A tyrosine sits next to a proline in a loop of our target, a DUF3221 domain-containing protein from Bacillaceae, offering a broad aromatic ring on a surface with many acidic residues. The binder is a nanobody, and each mutant is made from and compared with the parent sequence, the best design so far. Nothing here is measured: the structures and the effects on binding are a prediction model's presumably reasonable guesses.

Target: MEGIILEVTENKILLSENLSLDKYEDIKDKSISEIQEEERGIPLISLAYDNTEELSKGDEVKEWIDGDVFASYPEQAKAKKIQFKK

Starting nanobody: EVQLQASGGGFVQPGGSLRLSCAASGYTISEFHVGWFRQAPGKEREFVSAITAYEGGDTYYADSVKGRFTISRDNSKNTVYLQMNSLRAEDTATYYCAPVRLRRGSWGAFDSKYWGQGTQVTVSS

Predicted starting complex, target first:
């Protein structure tokens, strides 16, 4: 799965799958609440991941999910691996 | 794992009405995009309608049901409804509800383990 990081905490990453850089630039300064209210159709997934220290908002990444996805919005899962996209 | 249970199906004459219910056990249904799908024997499952988790609950319909079917959510009952009016023979199918996601302009369900048994709707003279 590929996407752009919208938020990073110590143990979680909020990612939007297949988000274009143009769309990211339109929404990057909006809070998550504002995105949920104003931006229809933006996919959101919250990933549990321990090694977030080198990750930042706006990073383009590839990620691999470990186990099942909880089907809420945002979706919730554990990340097995996250790599910067070249 | 989230499973949603569809109920309220039955036999109805053409032009009649029926209301289906979609209930979540152990989860708050307003936290999910919820969709209705149907499958007639020998056919592939097709999208019917969806209601979003966004505030206000945006609604979407397949062209074949627009103007006849209405999706709604009642948070006090933790339930999504599908009101089906002006029913036709081609609406005969097993109806399912499931959590959905929007991908590339199309509403799709998560994988098949989120499906319940569905509820049969039969429209016949």
């Amino acid at each position: 799965m590929e996407g752009i990081i919208l938020e990073v905490t110590e143990n979680k990453i909020l990612l939007s799958e297949n988000l274009s850089l143009d769309k990211y630039e339109d929404i990057k300064d909006k809070s998550i609440s504002e995105i949920q209210e104003e931006e229809r159709g933006i996919p959101l997934i919250s990933l549990a991941y321990d090694n977030t220290e080198e990750l930042s908002k706006g990073d383009e990444v590839k990620e691999w999910i470990d186990g099942d996805v909880f089907a809420s919005y945002p979706e919730q899962a554990k990340a097995k691996k996250i790599q910067f996209k070249k | 794992e989230v499973q949603l249970q569809a109920s309220g199906g039955g036999f109805v004459q053409p032009g009649g009405s029926l209301r289906l219910s979609c209930a979540a056990s152990g989860y708050t249904i307003s936290e999910f995009h919820v969709g209705w799908f149907r499958q007639a024997p020998g056919k592939e499952r097709e999208f019917v309608s969806a209601i979003t988790a966004y505030e206000g609950g945006d609604t979407y319909y397949a062209d074949s049901v627009k103007g006849r079917f209405t999706i709604s959510r009642d948070n006090s009952k933790n339930t999504v409804y599908l009101q089906m009016n002006s029913l036709r023979a081609e609406d005969t199918a097993t109806y399912y509800c499931a959590p959905v996601r929007l991908r590339r302009g199309s509403w799709g369900a998560f994988d098949s383990k989120y499906w319940g048994q569905g509820t049969q709707v039969t429209v016949s003279s």

Residues are numbered sequentially along each chain, and all mutations are in the nanobody. At the outset, the model cannot place it reliably on the target.

What does p.Arg101Leu do in CDR3?

Prediction: Computed binding goes down. The mutation trades a positive charge for a hydrocarbon side chain, perhaps a poor exchange against an acidic target. Neither version docks convincingly, so no contact explains the result.

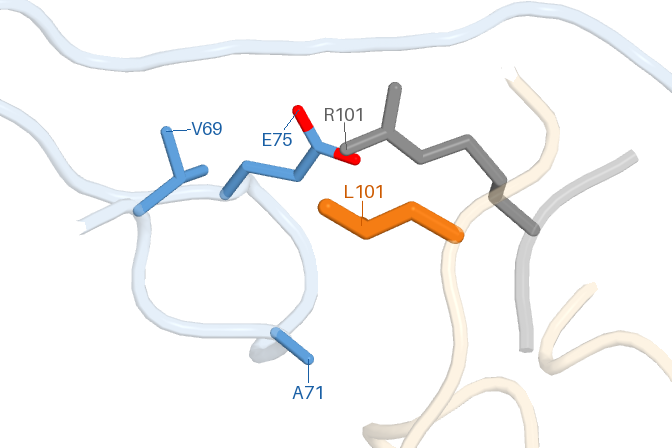
Close-up of p.Arg101Leu with target Val69, Ala71 and Glu75, showing the old side chain in gray, the new one in orange and target residues in blue. These views use one predicted model apiece and draw its polar contacts as dashes; the discussion ignores those that don't recur across predictions.

How does p.Phe32Thr fare in CDR1?

Prediction: This mutant is expected to be a weaker binder. Threonine offers much less nonpolar surface than phenylalanine, though the placement remains too uncertain to say what that surface would touch.

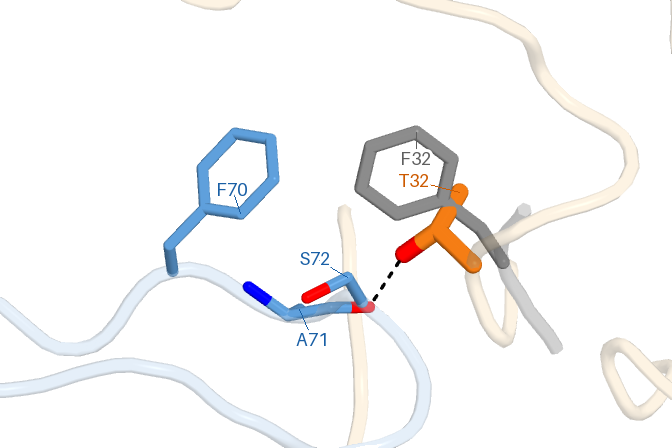
The p.Phe32Thr mutation with target Phe70, Ala71 and Ser72.

What about pairing p.Ala53Arg in CDR2 with p.Arg101Asp in CDR3?

Prediction: The pair is computed to be unfavorable. One position gains bulk and a positive charge while the other reverses its charge. The complex stays undefined, and the two effects cannot be separated.

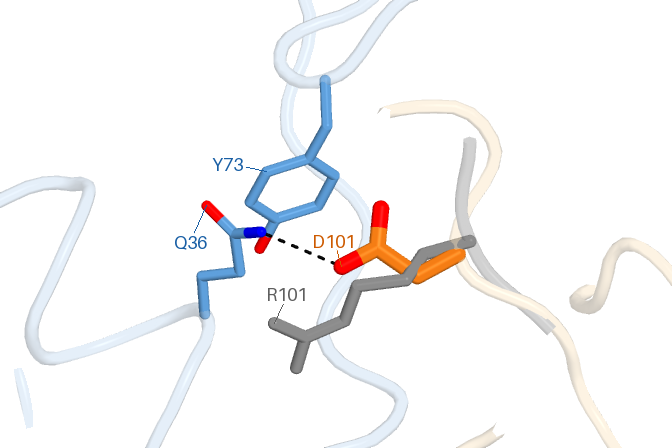
The p.Arg101Asp mutation with target Gln36 and Tyr73, the old binder laid onto the new pose.

What happens with p.Tyr27Leu in CDR1 plus p.Arg103His in CDR3?

Prediction: The result is a predicted loss. CDR1 gives up an aromatic ring and CDR3 a dependable positive charge. Either could matter, but there are no trustworthy contacts to consult.

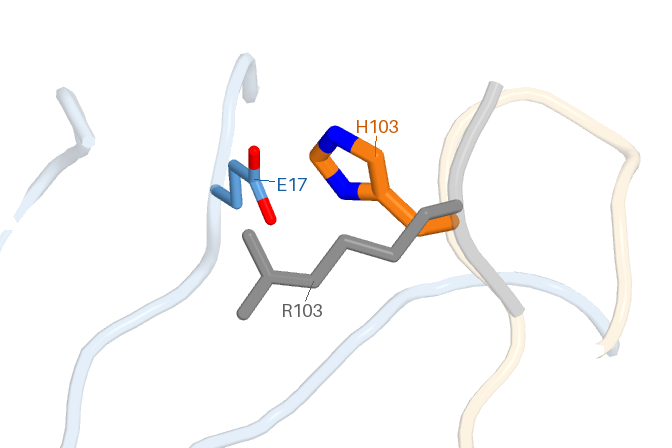
The p.Arg103His mutation with target Glu17, the old binder laid onto the new pose.

How does the model respond to p.Phe32Tyr?

Prediction: The mutation is predicted to be deleterious. It keeps the ring and adds only a hydroxyl, and with the docking still unsettled, the cause is unclear.

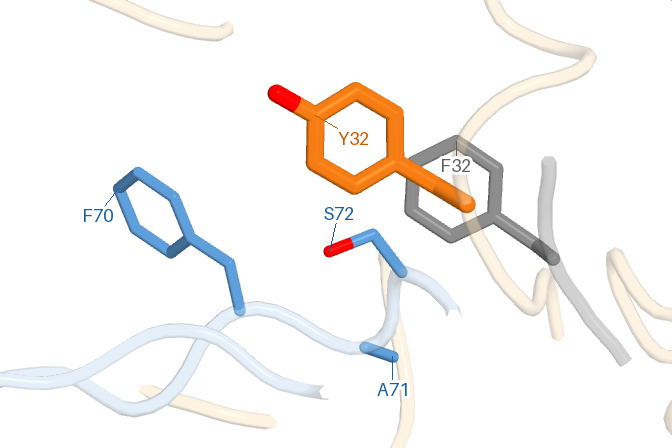
The p.Phe32Tyr mutation with target Phe70, Ala71 and Ser72.

What comes of p.Glu31His in CDR1 together with p.Tyr54His in CDR2?

Prediction: Computed binding goes up, and this mutant becomes the parent sequence. The nanobody now settles into a defined position. His31 forms a backbone-to-backbone hydrogen bond with target Tyr73, while His54 rests against that tyrosine and hydrogen bonds to its backbone.

Histidine suits such a spot because its compact ring can both pack and hydrogen bond. Removing Glu31 may also ease repulsion from the acidic target. The mutations arrive together, so neither can claim the credit alone.

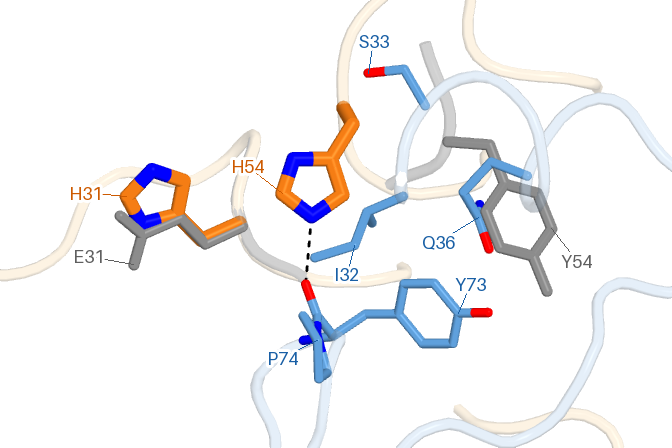
The p.Tyr54His and p.Glu31His mutations with target Gln36, Tyr73 and Pro74, the old binder laid onto the new pose.

What is the effect of p.Leu102Asp in CDR3?

Prediction: This mutant is expected to be a much weaker binder. In the parent sequence, Leu102 leans on target Arg40. Aspartate might seem a natural partner for arginine, yet the defined docking disappears. Arginine also has a hydrocarbon stem, and nonpolar contact there may be worth more than an opposite charge.

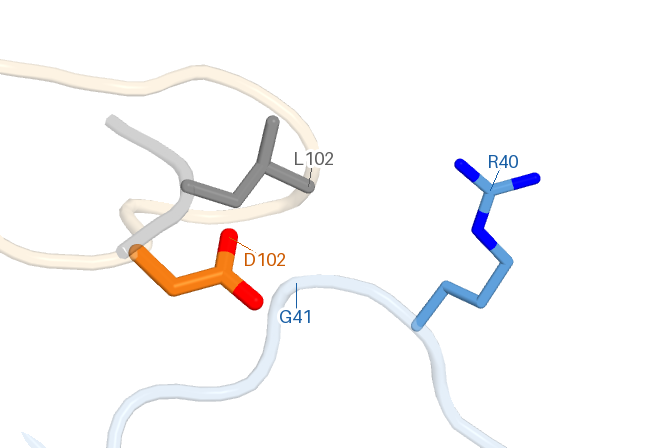
The p.Leu102Asp mutation with target Arg40 and Gly41.

And p.Asp58Trp, in CDR2?

Prediction: A predicted gain, so Trp58 joins the parent sequence. Asp58 only grazes target Gln36 and Glu37. Tryptophan hydrogen bonds to the backbone of Gln36 and lies against Arg40. The likely advantage is an indole that offers both a broad face and a hydrogen bond donor, while a negative charge near Glu37 goes away.

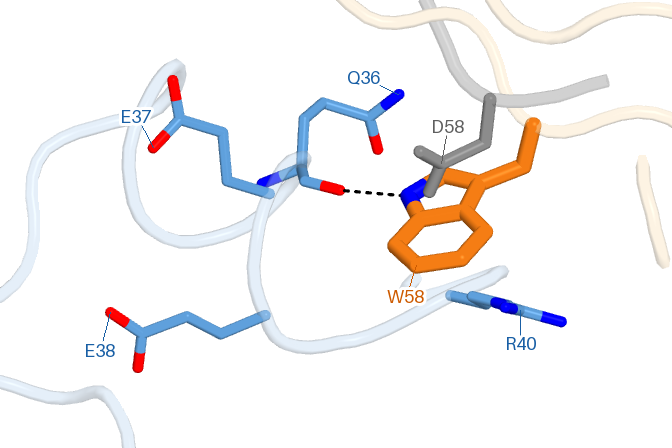
The p.Asp58Trp mutation with target Gln36, Glu37, Glu38 and Arg40.

What if p.Trp58Asp is combined with p.Pro99His in CDR3?

Prediction: Computed binding falls steeply. The nanobody no longer docks reliably, having given up the Trp58 contacts and the fit of Pro99 against target Ala71. An earlier parent sequence holds its position with Asp58, so His99 probably contributes, perhaps by crowding the alanine or changing the loop's shape.

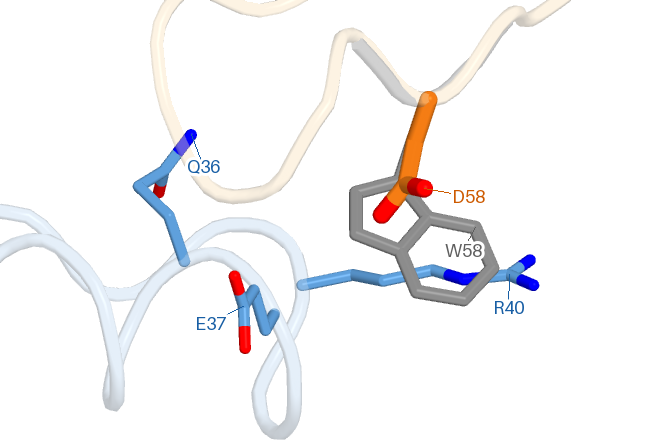
The p.Trp58Asp mutation with target Gln36, Glu37 and Arg40, the mutant laid onto the earlier design's pose.

How do p.Trp58Tyr and the CDR3 mutation p.Phe110Leu fare together?

Prediction: They are computed to be strongly unfavorable. In the parent sequence, Trp58 engages target Gln36 and Arg40, and Phe110 covers target Ala71 and Glu75. Both replacements are chemically conservative but smaller, and the model loses track of the complex. Either or both could be responsible.

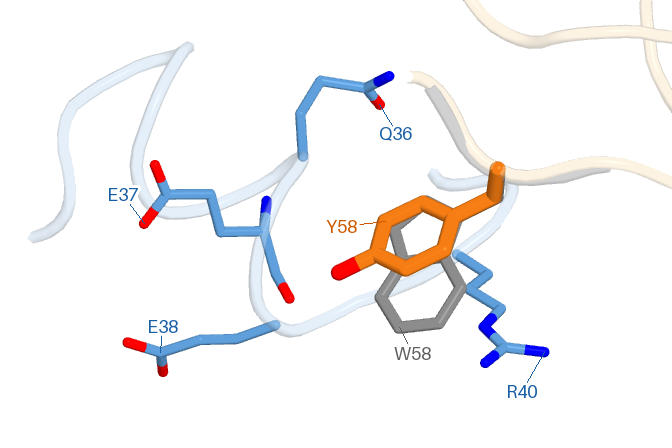
The p.Trp58Tyr mutation with target Gln36, Glu37, Glu38 and Arg40, the mutant laid onto the earlier design's pose.

What does p.Phe110Ser do by itself?

Prediction: It brings a large predicted loss. Small, polar serine can hardly replace a phenyl ring lying across target Ala71 and Glu75, and the docking becomes uncertain. This suggests that the nonpolar bulk at position 110 helps hold the interface together.

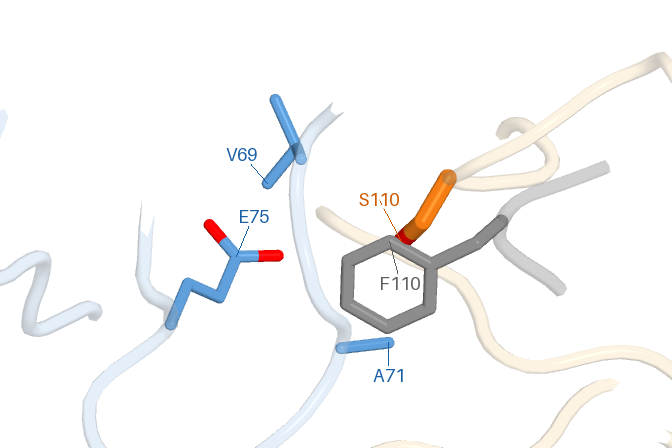
The p.Phe110Ser mutation with target Val69, Ala71 and Glu75.

Back in CDR1, what does p.Phe32Gln change?

Prediction: Computed binding drops sharply. Phe32 nestles against target Phe70, Ala71 and Ser72, and no dependable arrangement survives with glutamine. A flexible polar amide is presumably a poor match for this largely nonpolar stretch.

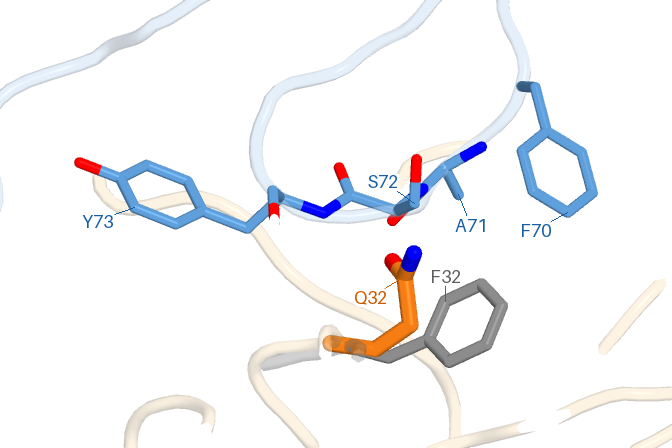
The p.Phe32Gln mutation with target Phe70, Ala71, Ser72 and Tyr73, the mutant laid onto the earlier design's pose.

How does p.Phe32Tyr behave in the current parent sequence?

Prediction: It is predicted to be strongly deleterious. Tyrosine keeps the ring that meets target Phe70, Ala71 and Ser72, yet the nanobody loses its defined position. The hydroxyl may lack room or a hydrogen bonding partner, which would also fit its predicted loss in the starting design.

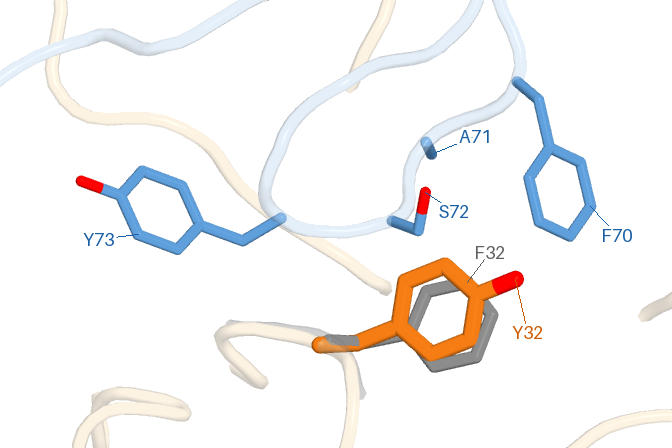
The p.Phe32Tyr mutation with target Phe70, Ala71, Ser72 and Tyr73, the mutant laid onto the earlier design's pose.

Where does p.Phe110Trp take the design?

Prediction: This mutant is expected to be a weaker binder. Trp110 keeps the contacts with target Ala71 and Glu75 and also reaches Val69, so the contacts alone do not explain the decline. A large ring preserves the docking where serine does not, but indole may fit less comfortably than phenyl.

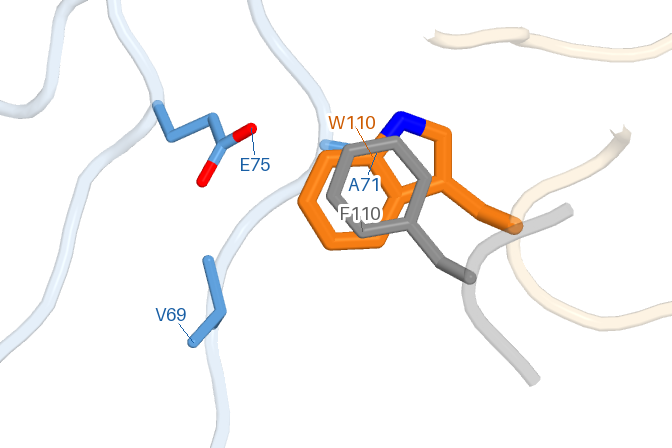
The p.Phe110Trp mutation with target Val69, Ala71 and Glu75.

What is the outcome of p.Phe32His?

Prediction: The model gives a large predicted loss. Histidine is aromatic, but smaller and more polar than the phenylalanine resting on target Phe70, Ala71 and Ser72, and the complex becomes ill-defined. A flat ring alone does not seem to be enough.

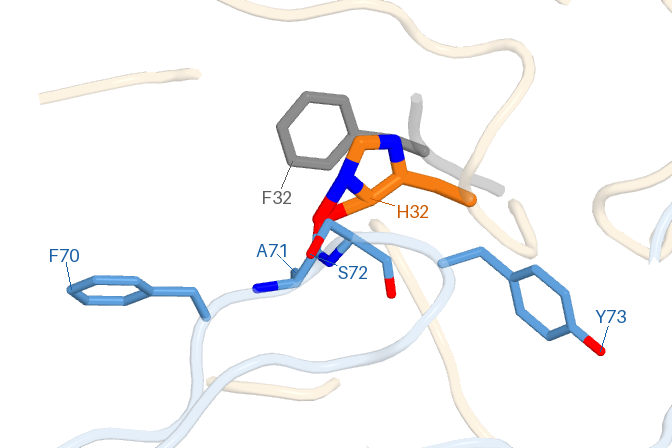
The p.Phe32His mutation with target Phe70, Ala71, Ser72 and Tyr73.

And what of p.Phe32Lys?

Prediction: Computed binding goes far down, and the placement is again unreliable. A positive charge may complement the target overall, but the local partners, Phe70, Ala71 and Ser72, are uncharged. Every replacement tried here adds polarity, which points to a preference for a purely nonpolar ring.

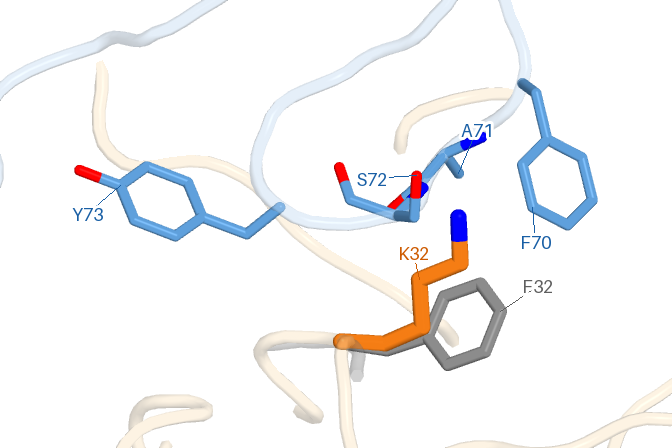
The p.Phe32Lys mutation with target Phe70, Ala71, Ser72 and Tyr73, the mutant laid onto the earlier design's pose.

What follows from p.Arg101Trp?

Prediction: The mutation is computed to be highly unfavorable. Arg101 forms a salt bridge with target Glu75, which neutral tryptophan cannot reproduce, and the docking falls into doubt. A need for positive charge here would also fit the earlier mutants carrying leucine or aspartate.

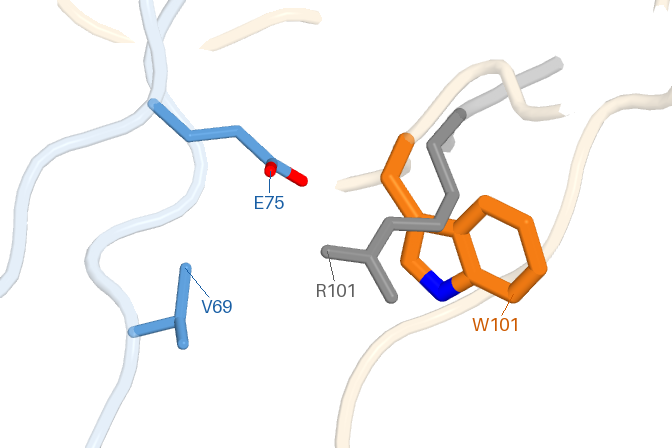
The p.Arg101Trp mutation with target Val69 and Glu75.

What does p.Gly56His do in CDR2?

Prediction: This mutant is expected to be a much stronger binder and becomes the parent sequence. Gly56 has no lasting contact with the target, whereas His56 hydrogen bonds through its own backbone to target Glu37. The nanobody's Glu55 gains a similar bond, although this brings the glutamates' like charges close. Trp58 also shifts its hydrogen bond from the backbone of target Gln36 to that of Glu37.

Because the new bonds at positions 55 and 56 use the nanobody's backbone, the benefit may come from loop shape. Replacing flexible glycine could favor a conformation that fits around Glu37.

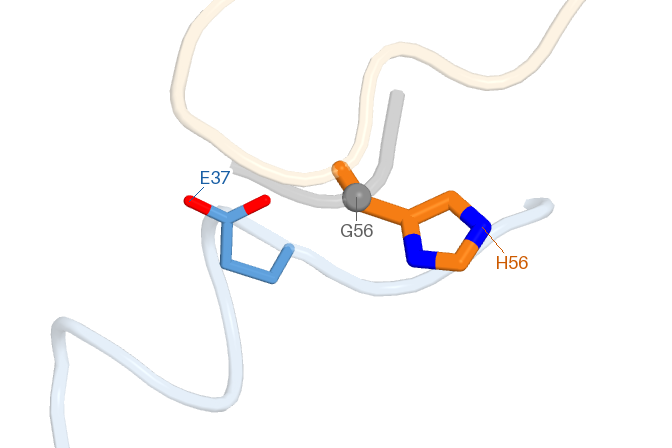
The p.Gly56His mutation with target Glu37.

How does p.Ala53Met fare in the same loop?

Prediction: It is predicted to be strongly deleterious. Ala53 tucks its methyl group against target Tyr73, and with methionine the model cannot settle on a complex. Space is probably tight here, consistent with the earlier predicted loss for the pair that includes Arg53.

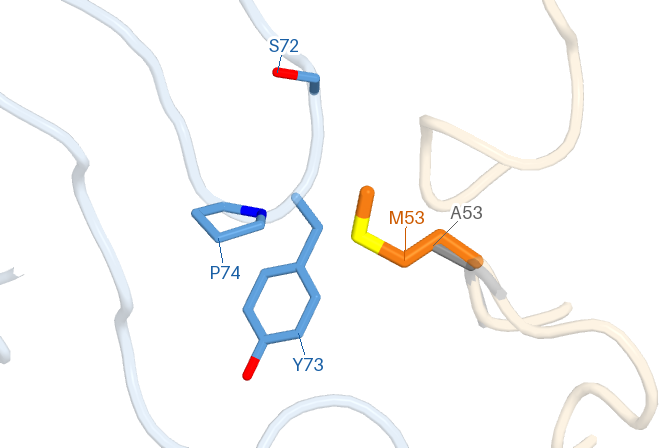
The p.Ala53Met mutation with target Ser72, Tyr73 and Pro74, the mutant laid onto the earlier design's pose.

The best design overall carries p.Glu31His, p.Tyr54His, p.Gly56His and p.Asp58Trp. It is expected to be a much stronger binder than the starting nanobody, and its interface is modelled with confidence.

Final nanobody: EVQLQASGGGFVQPGGSLRLSCAASGYTISHFHVGWFRQAPGKEREFVSAITAHEHGWTYYADSVKGRFTISRDNSKNTVYLQMNSLRAEDTATYYCAPVRLRRGSWGAFDSKYWGQGTQVTVSS

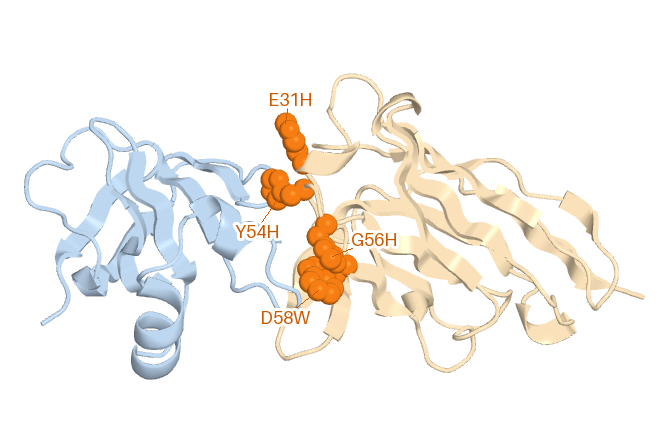
The whole final complex, with the target in pale blue, the binder in pale orange and the side chains that differ from the start as orange spheres.

So what does this target want? Along its loop from Val69 to Ser72, the predictions favor nonpolar packing from the nanobody's Phe32 and Phe110, supported by Pro99 against Ala71 and by Val2 and Tyr27 against Phe70. Around target Tyr73, they favor a small residue at nanobody position 53, with His33 alongside and the His31 and His54 pair bonding to the tyrosine's backbone. Target Glu75 appears to want a positive partner, supplied by Arg101.

At target Glu37 to Glu39, the predictions favor hydrogen bonds from a well-shaped CDR2 and its neighboring framework. His56 and Glu55 offer their backbones to Glu37, Trp58 bonds to that residue's backbone while lying against Glu38 and Glu39, and Tyr60 bonds to the backbone of Glu39.

On the nanobody, the predictions argue against polar groups at position 32, extra bulk at 53, aspartate at 58 or 102, loss of the charge at 101, and either a small polar residue or a larger ring in place of Phe110.